Our target is a conserved conjugative plasmid protein from Sulfolobus acidocaldarius, or possibly one domain of it: MTPPTPSSSNNNIMNSILVRSEKIAKMLLRLVQGPALARELAQLINTTSNEVYPRLERYIFKGLIQKARTINRLNIYSLTEKGKQLLFLSKGSDFEEVVKKAEKKLGRNLDEEEKEVLRVFYEEKGYIEASSTESVAEKVYYKLKGKVKLYRIEQILDDLTSNHIIFGFRPNKRSLVMKAKLDRDLLH

And here is the 64-residue minibinder we start from: SNLTIKQWKMLIKDTQLEMDEVRADLAEPEFYSETEIIELKQDLANLQIELDFFQQQLAEKEAQ

Computed backbone of the complex, before any changes:
């Protein structure tokens, strides 16, 4: 249930390994804004201080959070410099840069339909997941409002996947693509 | 440490769940670049180090 965060620039570690829980992500984003008490973090994520303390201890052990100081017997927690670097770290590419990186990797220019498909992934923060009613290709089709025909979108997705611009997952060979993501290096 | 036995158990459970998620990601290697696979494997190794430490802390707390 960890949300993808494709808008983080140069911090490839954060996109792959540190933040898999929405509650943890909210807690850490709050600490980007400044120091906090455990009860403030607990309120933010709708839990108790007792449940927050072990999570704080874990990130203290990882070297990402520290006890900054104590006021009136209450510990104030903040990000370490390492934590700031890992969470704050990179402004993502704008779309023009994503296109240039993709064209470099492909060894050719993208046509306008290919750029439109890529733009949907960019606007979806690099990740599209099938639902019970819509495939990845159908989701792209509807977000493009019919500008690109579905069969063409499928061809583009196949080509971009073959060239590792996009990575897709099937649970087994006979399954539809259940999720697809843009190469992390294009976004950061 | 200052954590209770219950809190150490919660931390261990959280760590084990995250390790299971990384293992599930590694079971879908085609969804990840080569760089991401290396990072996932490193993350799993680091999580094992954390788990071992937390389990040691729980054992010491229970022995008190």
């Amino acid at each position: 249930m960890t949300p993808p965060t494709p808008s983080s620039s140069n911090n490839n570690i954060m996109n792959s390994i540190l933040v898999r829980s929405e509650k943890i992500a909210k807690m850490l984003l709050r600490l980007v804004q400044g120091p906090a008490l455990a009860r403030e973090l607990a309120q933010l994520i709708n839990t108790t201080s007792n449940e927050v303390y072990p999570r704080l201890e874990r990130y203290i052990f990882k070297g990402l959070i520290q006890k900054a100081r104590t006021i009136n017997r209450l510990n104030i927690y903040s990000l370490t410099e390492k934590g700031k670097q890992l969470l704050f770290l990179s402004k993502g590419s704008d779309f023009e840069e994503v296109v240039k990186k993709a064209e470099k990797k492909l060894g050719r220019n993208l046509d306008e339909e290919e750029k439109e498909v890529l733009r949907v992934f960019y606007e979806e923060k690099g990740y599209i997941e099938a639902s019970s009613t819509e495939s990845v290709a159908e989701k792209v089709y509807y977000k493009l409002k019919g500008k690109v025909k579905l069969y063409r979108i499928e061809q583009i997705l196949d080509d971009l996947t073959s060239n590792h611009i996009i990575f897709g997952f099937r649970p087994n060979k006979r399954s539809l693509v259940m999720k697809a993501k843009l190469d992390r290096d294009l976004l950061h | 440490s200052n954590l209770t036995i219950k809190q150490w158990k919660m931390l261990i459970k959280d760590t084990q769940l995250e390790m299971d998620e990384v293992r599930a990601d590694l079971a879908e290697p085609e969804f990840y670049s080569e760089t991401e696979i290396i990072e996932l494997k490193q993350d799993l190794a680091n999580l094992q180090i954390e788990l071992d430490f937390f389990q040691q802390q729980l054992a010491e707390k229970e022995a008190q």

The site has two parts. On one side, the target offers a helical surface where P54 and F61 sit among the positive charges of R55, R58 and K62, with R20 on a nearby loop. On the other, it offers strands carrying F167, F169, K179 and K181. The binder lays its two helices across the first part and reaches the second with its connecting loop. Every structure and outcome we discuss is computed rather than measured, with each mutation's effect inferred from how a structure prediction rates the interface.

We begin in the binder's second helix with E50→F, and computed binding goes down. The glutamate forms salt bridges with the target's R58 and K62 while resting against F61. Phenylalanine might seem a good neighbor for that ring, but it cannot pair with either charge, which may be why the model no longer places the binder reliably. The starting design remains the current lead.

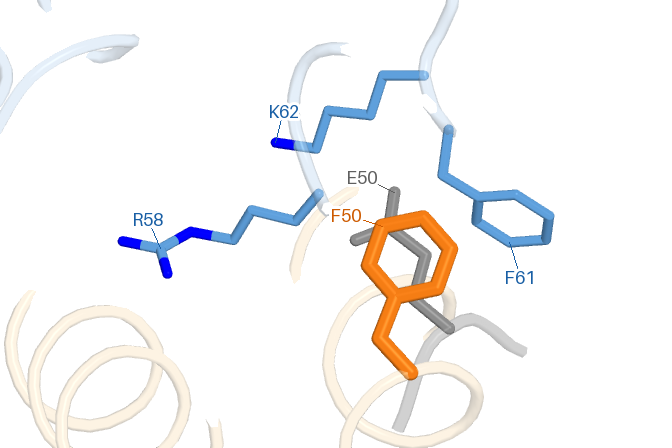
E50→F beside target R58, F61 and K62, with the old side chain gray, the new one orange and target residues blue. Throughout, dashed lines are the polar contacts of just the one model drawn; the text counts only contacts that most of the models share.

Round two tries Q7→I/F31→D, which is strongly disfavored by the calculation. In the current lead, Q7 in the first helix hydrogen-bonds to the backbone of target N50, and F31 in the loop nestles among target Y127, F167 to F169 and K179 to K181. The mutant has no dependable placement to inspect. Both removing a hydrogen-bonding group and trading a broad ring for a small charge could hurt, and we cannot separate them.

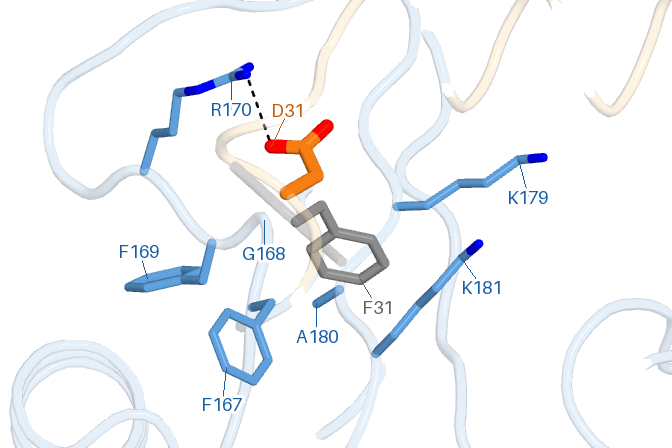
F31→D with the target's F167, G168, F169, K179 and K181.

Next comes E18→D in the first helix, and it outperforms the current lead in silico. The shorter acid gives up a contact with target R20 but keeps the salt bridge to R58. Nearby, binder T15 gains a hydrogen bond to that same R58, and binder L11 meets target E57. Perhaps holding the charge on a shorter arm lets the helix settle better. We carry D18 forward.

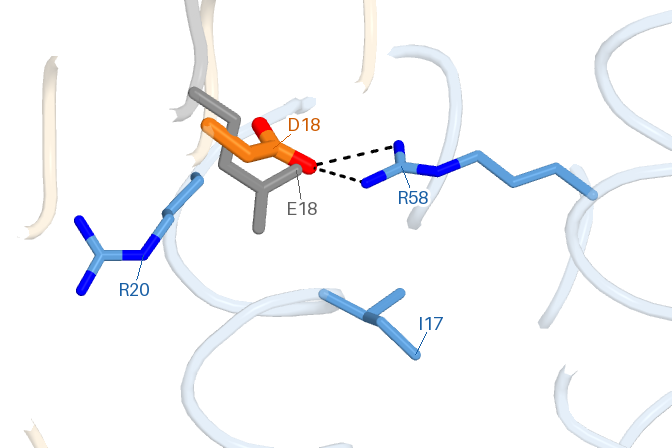
E18→D near target I17, R20 and R58.

One turn along the helix, E21→S sends computed binding up. In the current lead, the glutamate lies against target R20 and forms a salt bridge with it. Serine stays in touch through a hydrogen bond, and binder V22 now reaches the arginine too. A small polar group may give R20 room to lie along the helix. S21 joins the current lead.

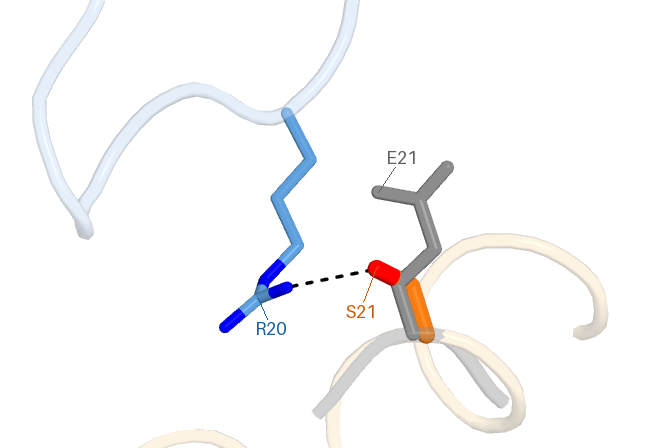
E21→S next to the target's R20.

In the connecting loop, E28→D is predicted to be tolerated, with essentially no change. Aspartate still touches target F169 but loses the salt bridge to K179. Contacts from binder E30 to target F169 and from binder L40 to target I17 also disappear, so these interactions seem to count for little here. We stay with E28.

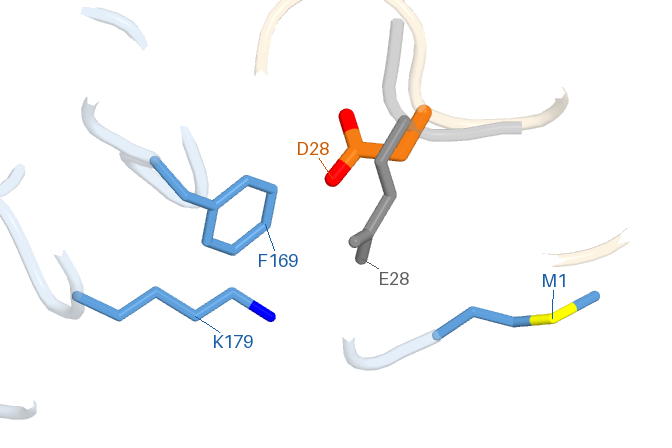
E28→D with target F169 and K179.

Round six, S1→H/D18→W, underperforms in silico. At the binder's N-terminus, histidine drops serine's hydrogen bond to target E57. Tryptophan spreads over target L18, V19, R20, I24 and R58, but cannot make aspartate's salt bridge. The added surface apparently fails to repay what is lost, although either mutation could be responsible. Neither is kept.

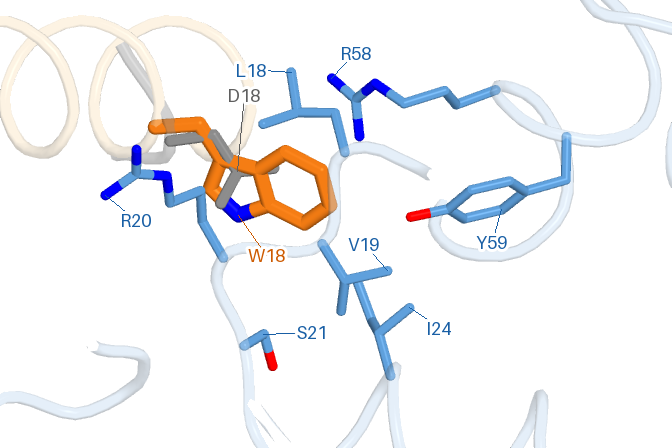
D18→W among target L18, V19, R20, I24 and R58.

With V22→A/L47→V/E50→Y, computed binding falls sharply. In the current lead, V22 leans on target R20, L47 only grazes R58 and K62, and E50 pairs with K62. The mutant's position is too uncertain to read contacts from. Losing the acid at 50 is a reasonable suspect, given round one, but the two trimmed side chains may contribute. The current lead stands.

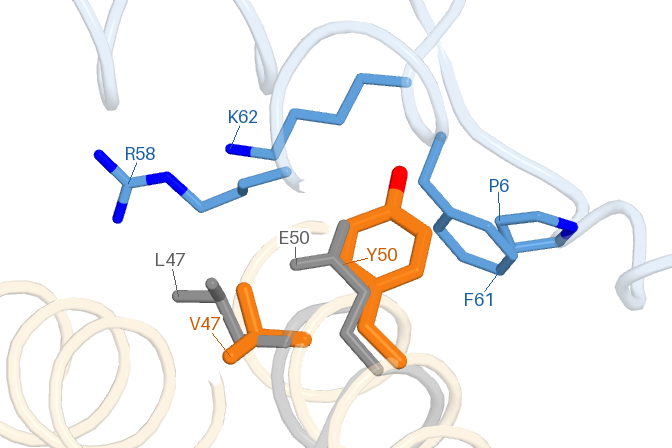
E50→Y and L47→V facing target R58, F61 and K62.

Now take D18→A on its own. It is predicted to be severely damaging. Alanine makes no lasting contact with the target, so this position's salt bridge to R58 is gone, and binder F54 loses touch with that arginine as well. Binder E50 picks up a bridge to R58, evidently without making up the difference. This suggests that being small is not enough at 18 and that the charge matters, so aspartate stays.

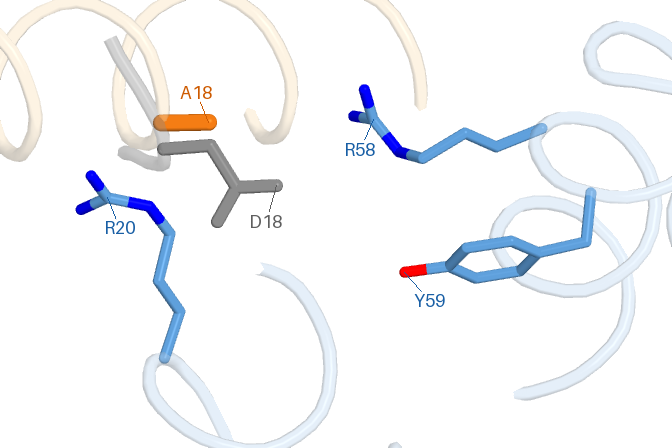
D18→A near target R20, R58 and Y59.

The calculation heavily disfavors round nine, L3→V/V22→L/E28→F. Beforehand, binder L3 covers target Y53, P54 and E57, V22 meets target R20, and E28 contacts target F169 and K179. Afterward, the model cannot settle on an arrangement for the complex. With three separate patches altered at once, we cannot assign the loss, and all three mutations are dropped.

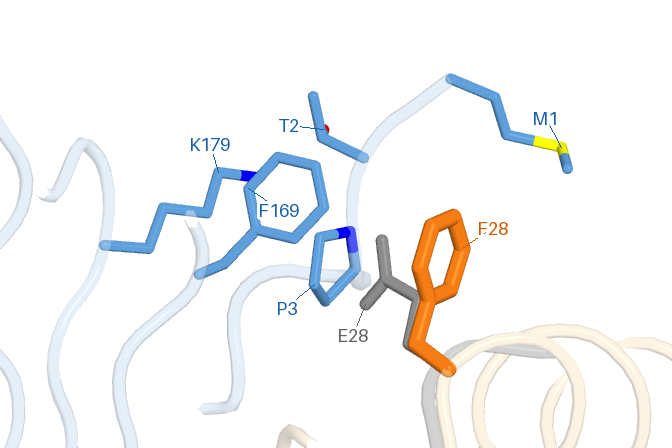
E28→F with target F169, K179 and the N-terminal M1, T2 and P3.

V22→Y, in the first helix, lowers computed binding. Tyrosine touches target R20 just as valine does and finds no new partner, while binder E28 slips off target F169. The ring may be awkward to accommodate, though the contacts say little about why. We keep valine.

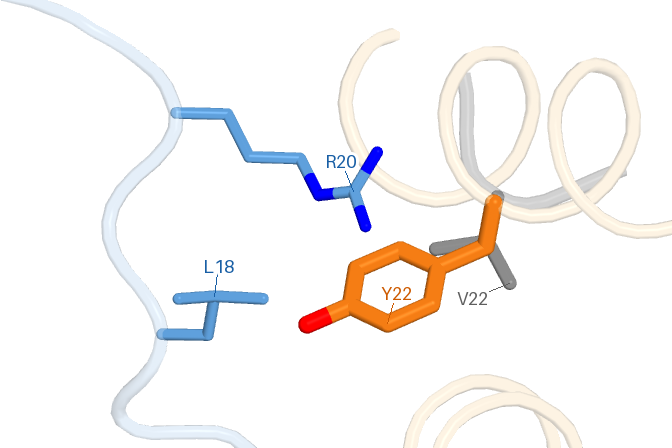
V22→Y beside target L18 and R20.

Next door, S21→Y also underperforms in silico. Tyrosine reaches target P4 and still touches R20, but serine's hydrogen bond is lost. Binder V22 also leaves R20, and binder E28 and E30 both leave target F169. Serine has now done better than both glutamate and tyrosine, which suggests that this spot suits a small side chain, and it remains in place.

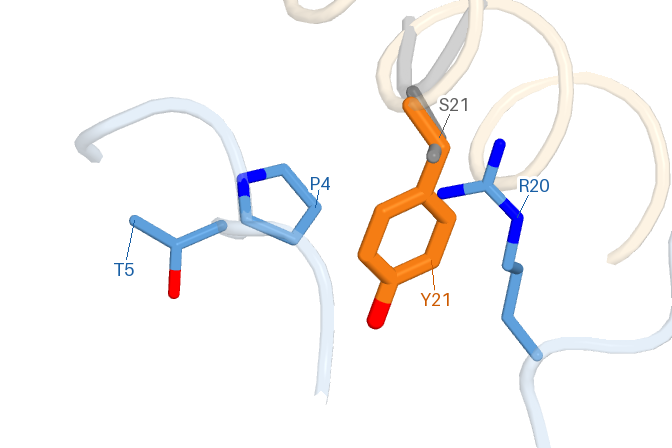
S21→Y with target P4, T5 and R20.

Round twelve makes two mutations in the first helix, L11→A/D25→E, and together they are predicted to be advantageous. Leucine lies across target P54, E57 and R58, whereas alanine hardly reaches the surface. Glutamate at 25 preserves the salt bridge to target R20. Some contacts elsewhere fade, but binder W8 meets target E57, binder D14 meets R58, and binder D43 gains a bridge to R20. The helices may be reseating slightly, though we cannot credit either mutation alone. Both enter the current lead.

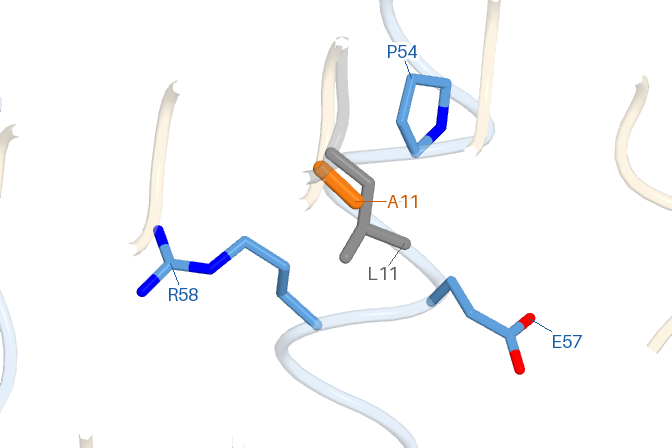
L11→A opposite target P54, E57 and R58.

Computed binding drops steeply with D14→G. The aspartate forms a salt bridge with target R55 and touches R58, while glycine offers almost nothing to either. The whole binder moves, with its L3 leaving target Y53 and E57 for F61. D14 probably helps hold the first helix in register, and glycine may also loosen the helix itself. We retain the aspartate.

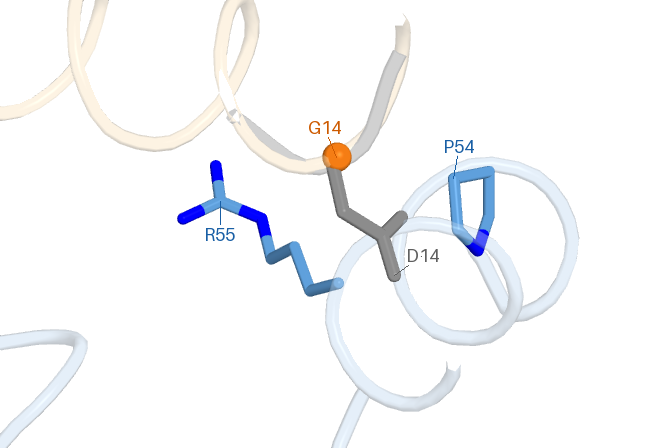
D14→G near target P54 and R55, with the old binder overlaid on the new pose.

Then we have D18→E/F31→E/L47→D, which underperforms by a wide margin in silico. Binder E18 still pairs with target R58, D47 adds bridges to R58 and K62, and E31 hydrogen-bonds to the backbone of target G168, although binder E28 loses K179. Those contacts alone hardly explain the drop. However, this round reverses an earlier gain at 18 and, like round two, replaces the loop's aromatic ring with an acid that is costly to remove from water. None of it is kept.

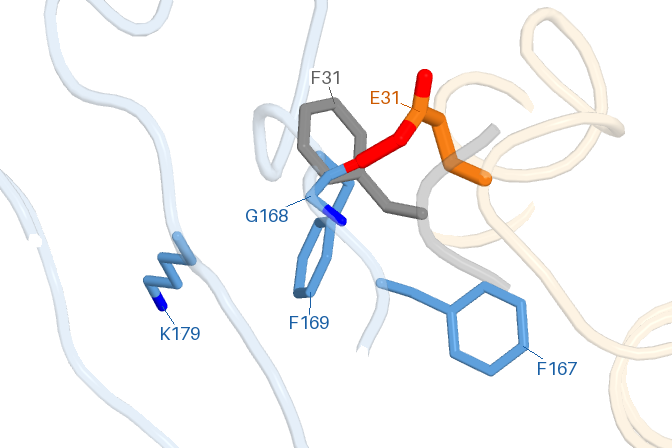
F31→E against target F167, G168, F169 and K179.

S1→K/L40→V is disfavored by the calculation. Lysine finds no stable partner in place of serine's hydrogen bond to target E57, despite its complementary charge. In the second helix, valine loses leucine's contact with target I17, and binder E39 loses its bridge to target R184. Any of these losses could matter, and the current lead is unchanged.

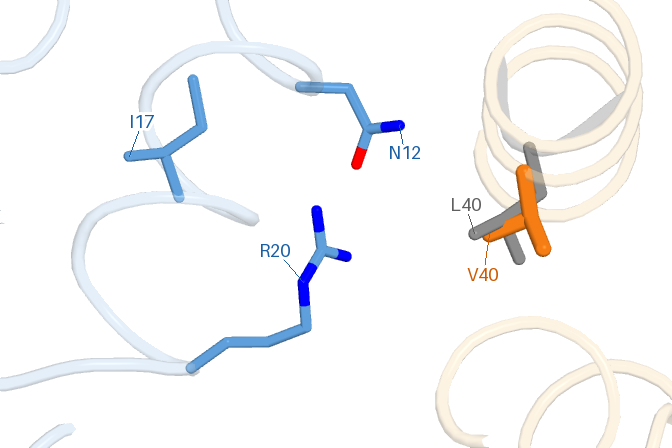
L40→V near target N12, I17 and R20.

Round sixteen brings T15→A/Y32→Q/D43→E, and computed binding goes up. Alanine gives up threonine's hydrogen bond to target R58. In the loop, glutamine hydrogen-bonds to target K181, where tyrosine simply rested against it. The longer acid at 43 switches its salt bridge from target R20 to K62 and touches L18 as well as I17. Better-matched polar partners may explain the gain, but it belongs to the three together, and we keep them all.

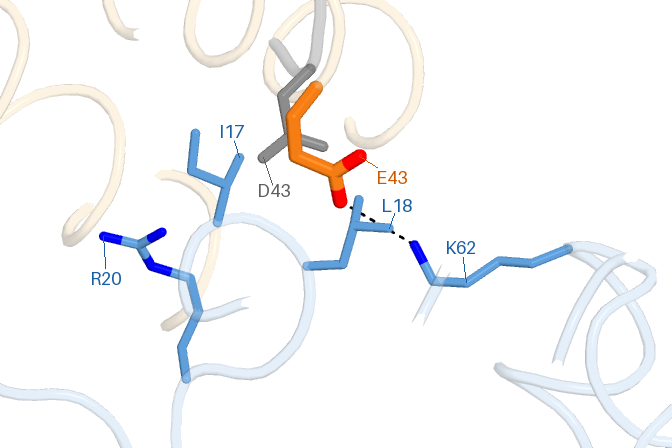
D43→E among target I17, L18, R20 and K62.

That makes L11→A/T15→A/E18→D/E21→S/D25→E/Y32→Q/D43→E our best design overall, with a confidently modelled interface and computed binding far above the start. Here is its sequence: SNLTIKQWKMAIKDAQLDMDSVRAELAEPEFQSETEIIELKQELANLQIELDFFQQQLAEKEAQ

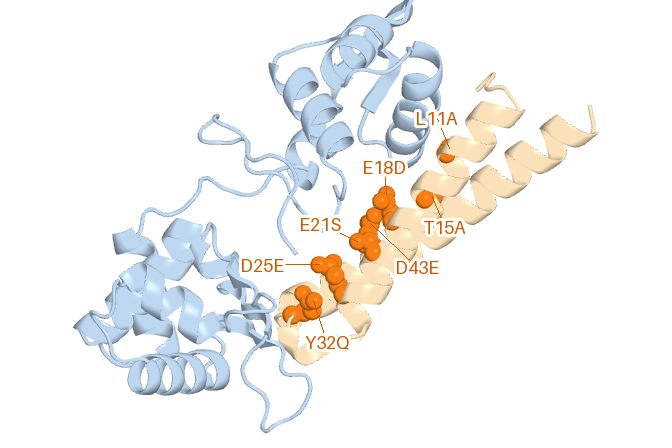
The final complex, with the target pale blue, the binder pale orange and side chains that differ from the start as orange spheres.

So what does this target want from a binder? The predictions favor well-placed acids facing its positive charges: binder D14 for target R55, a short aspartate at 18 for R58, and E50 for R58 and K62. Around target R20, they favor a small serine at binder position 21 and a compact valine at 22, with an acid alongside at 25.

The best design also keeps binder F31 on the target's strands, though that ring is only ever replaced along with other mutations. Binder F53 and F54 cover target F61 but go untested. The alanines at 11 and 15, along with E25, Q32 and E43, are favored only as the combinations in which they arrive.

What the predictions discourage is removing the acids at 14, 18 or 50, putting large rings at 21 or 22, and assuming that extra contacts or extra negative charge will help wherever they land.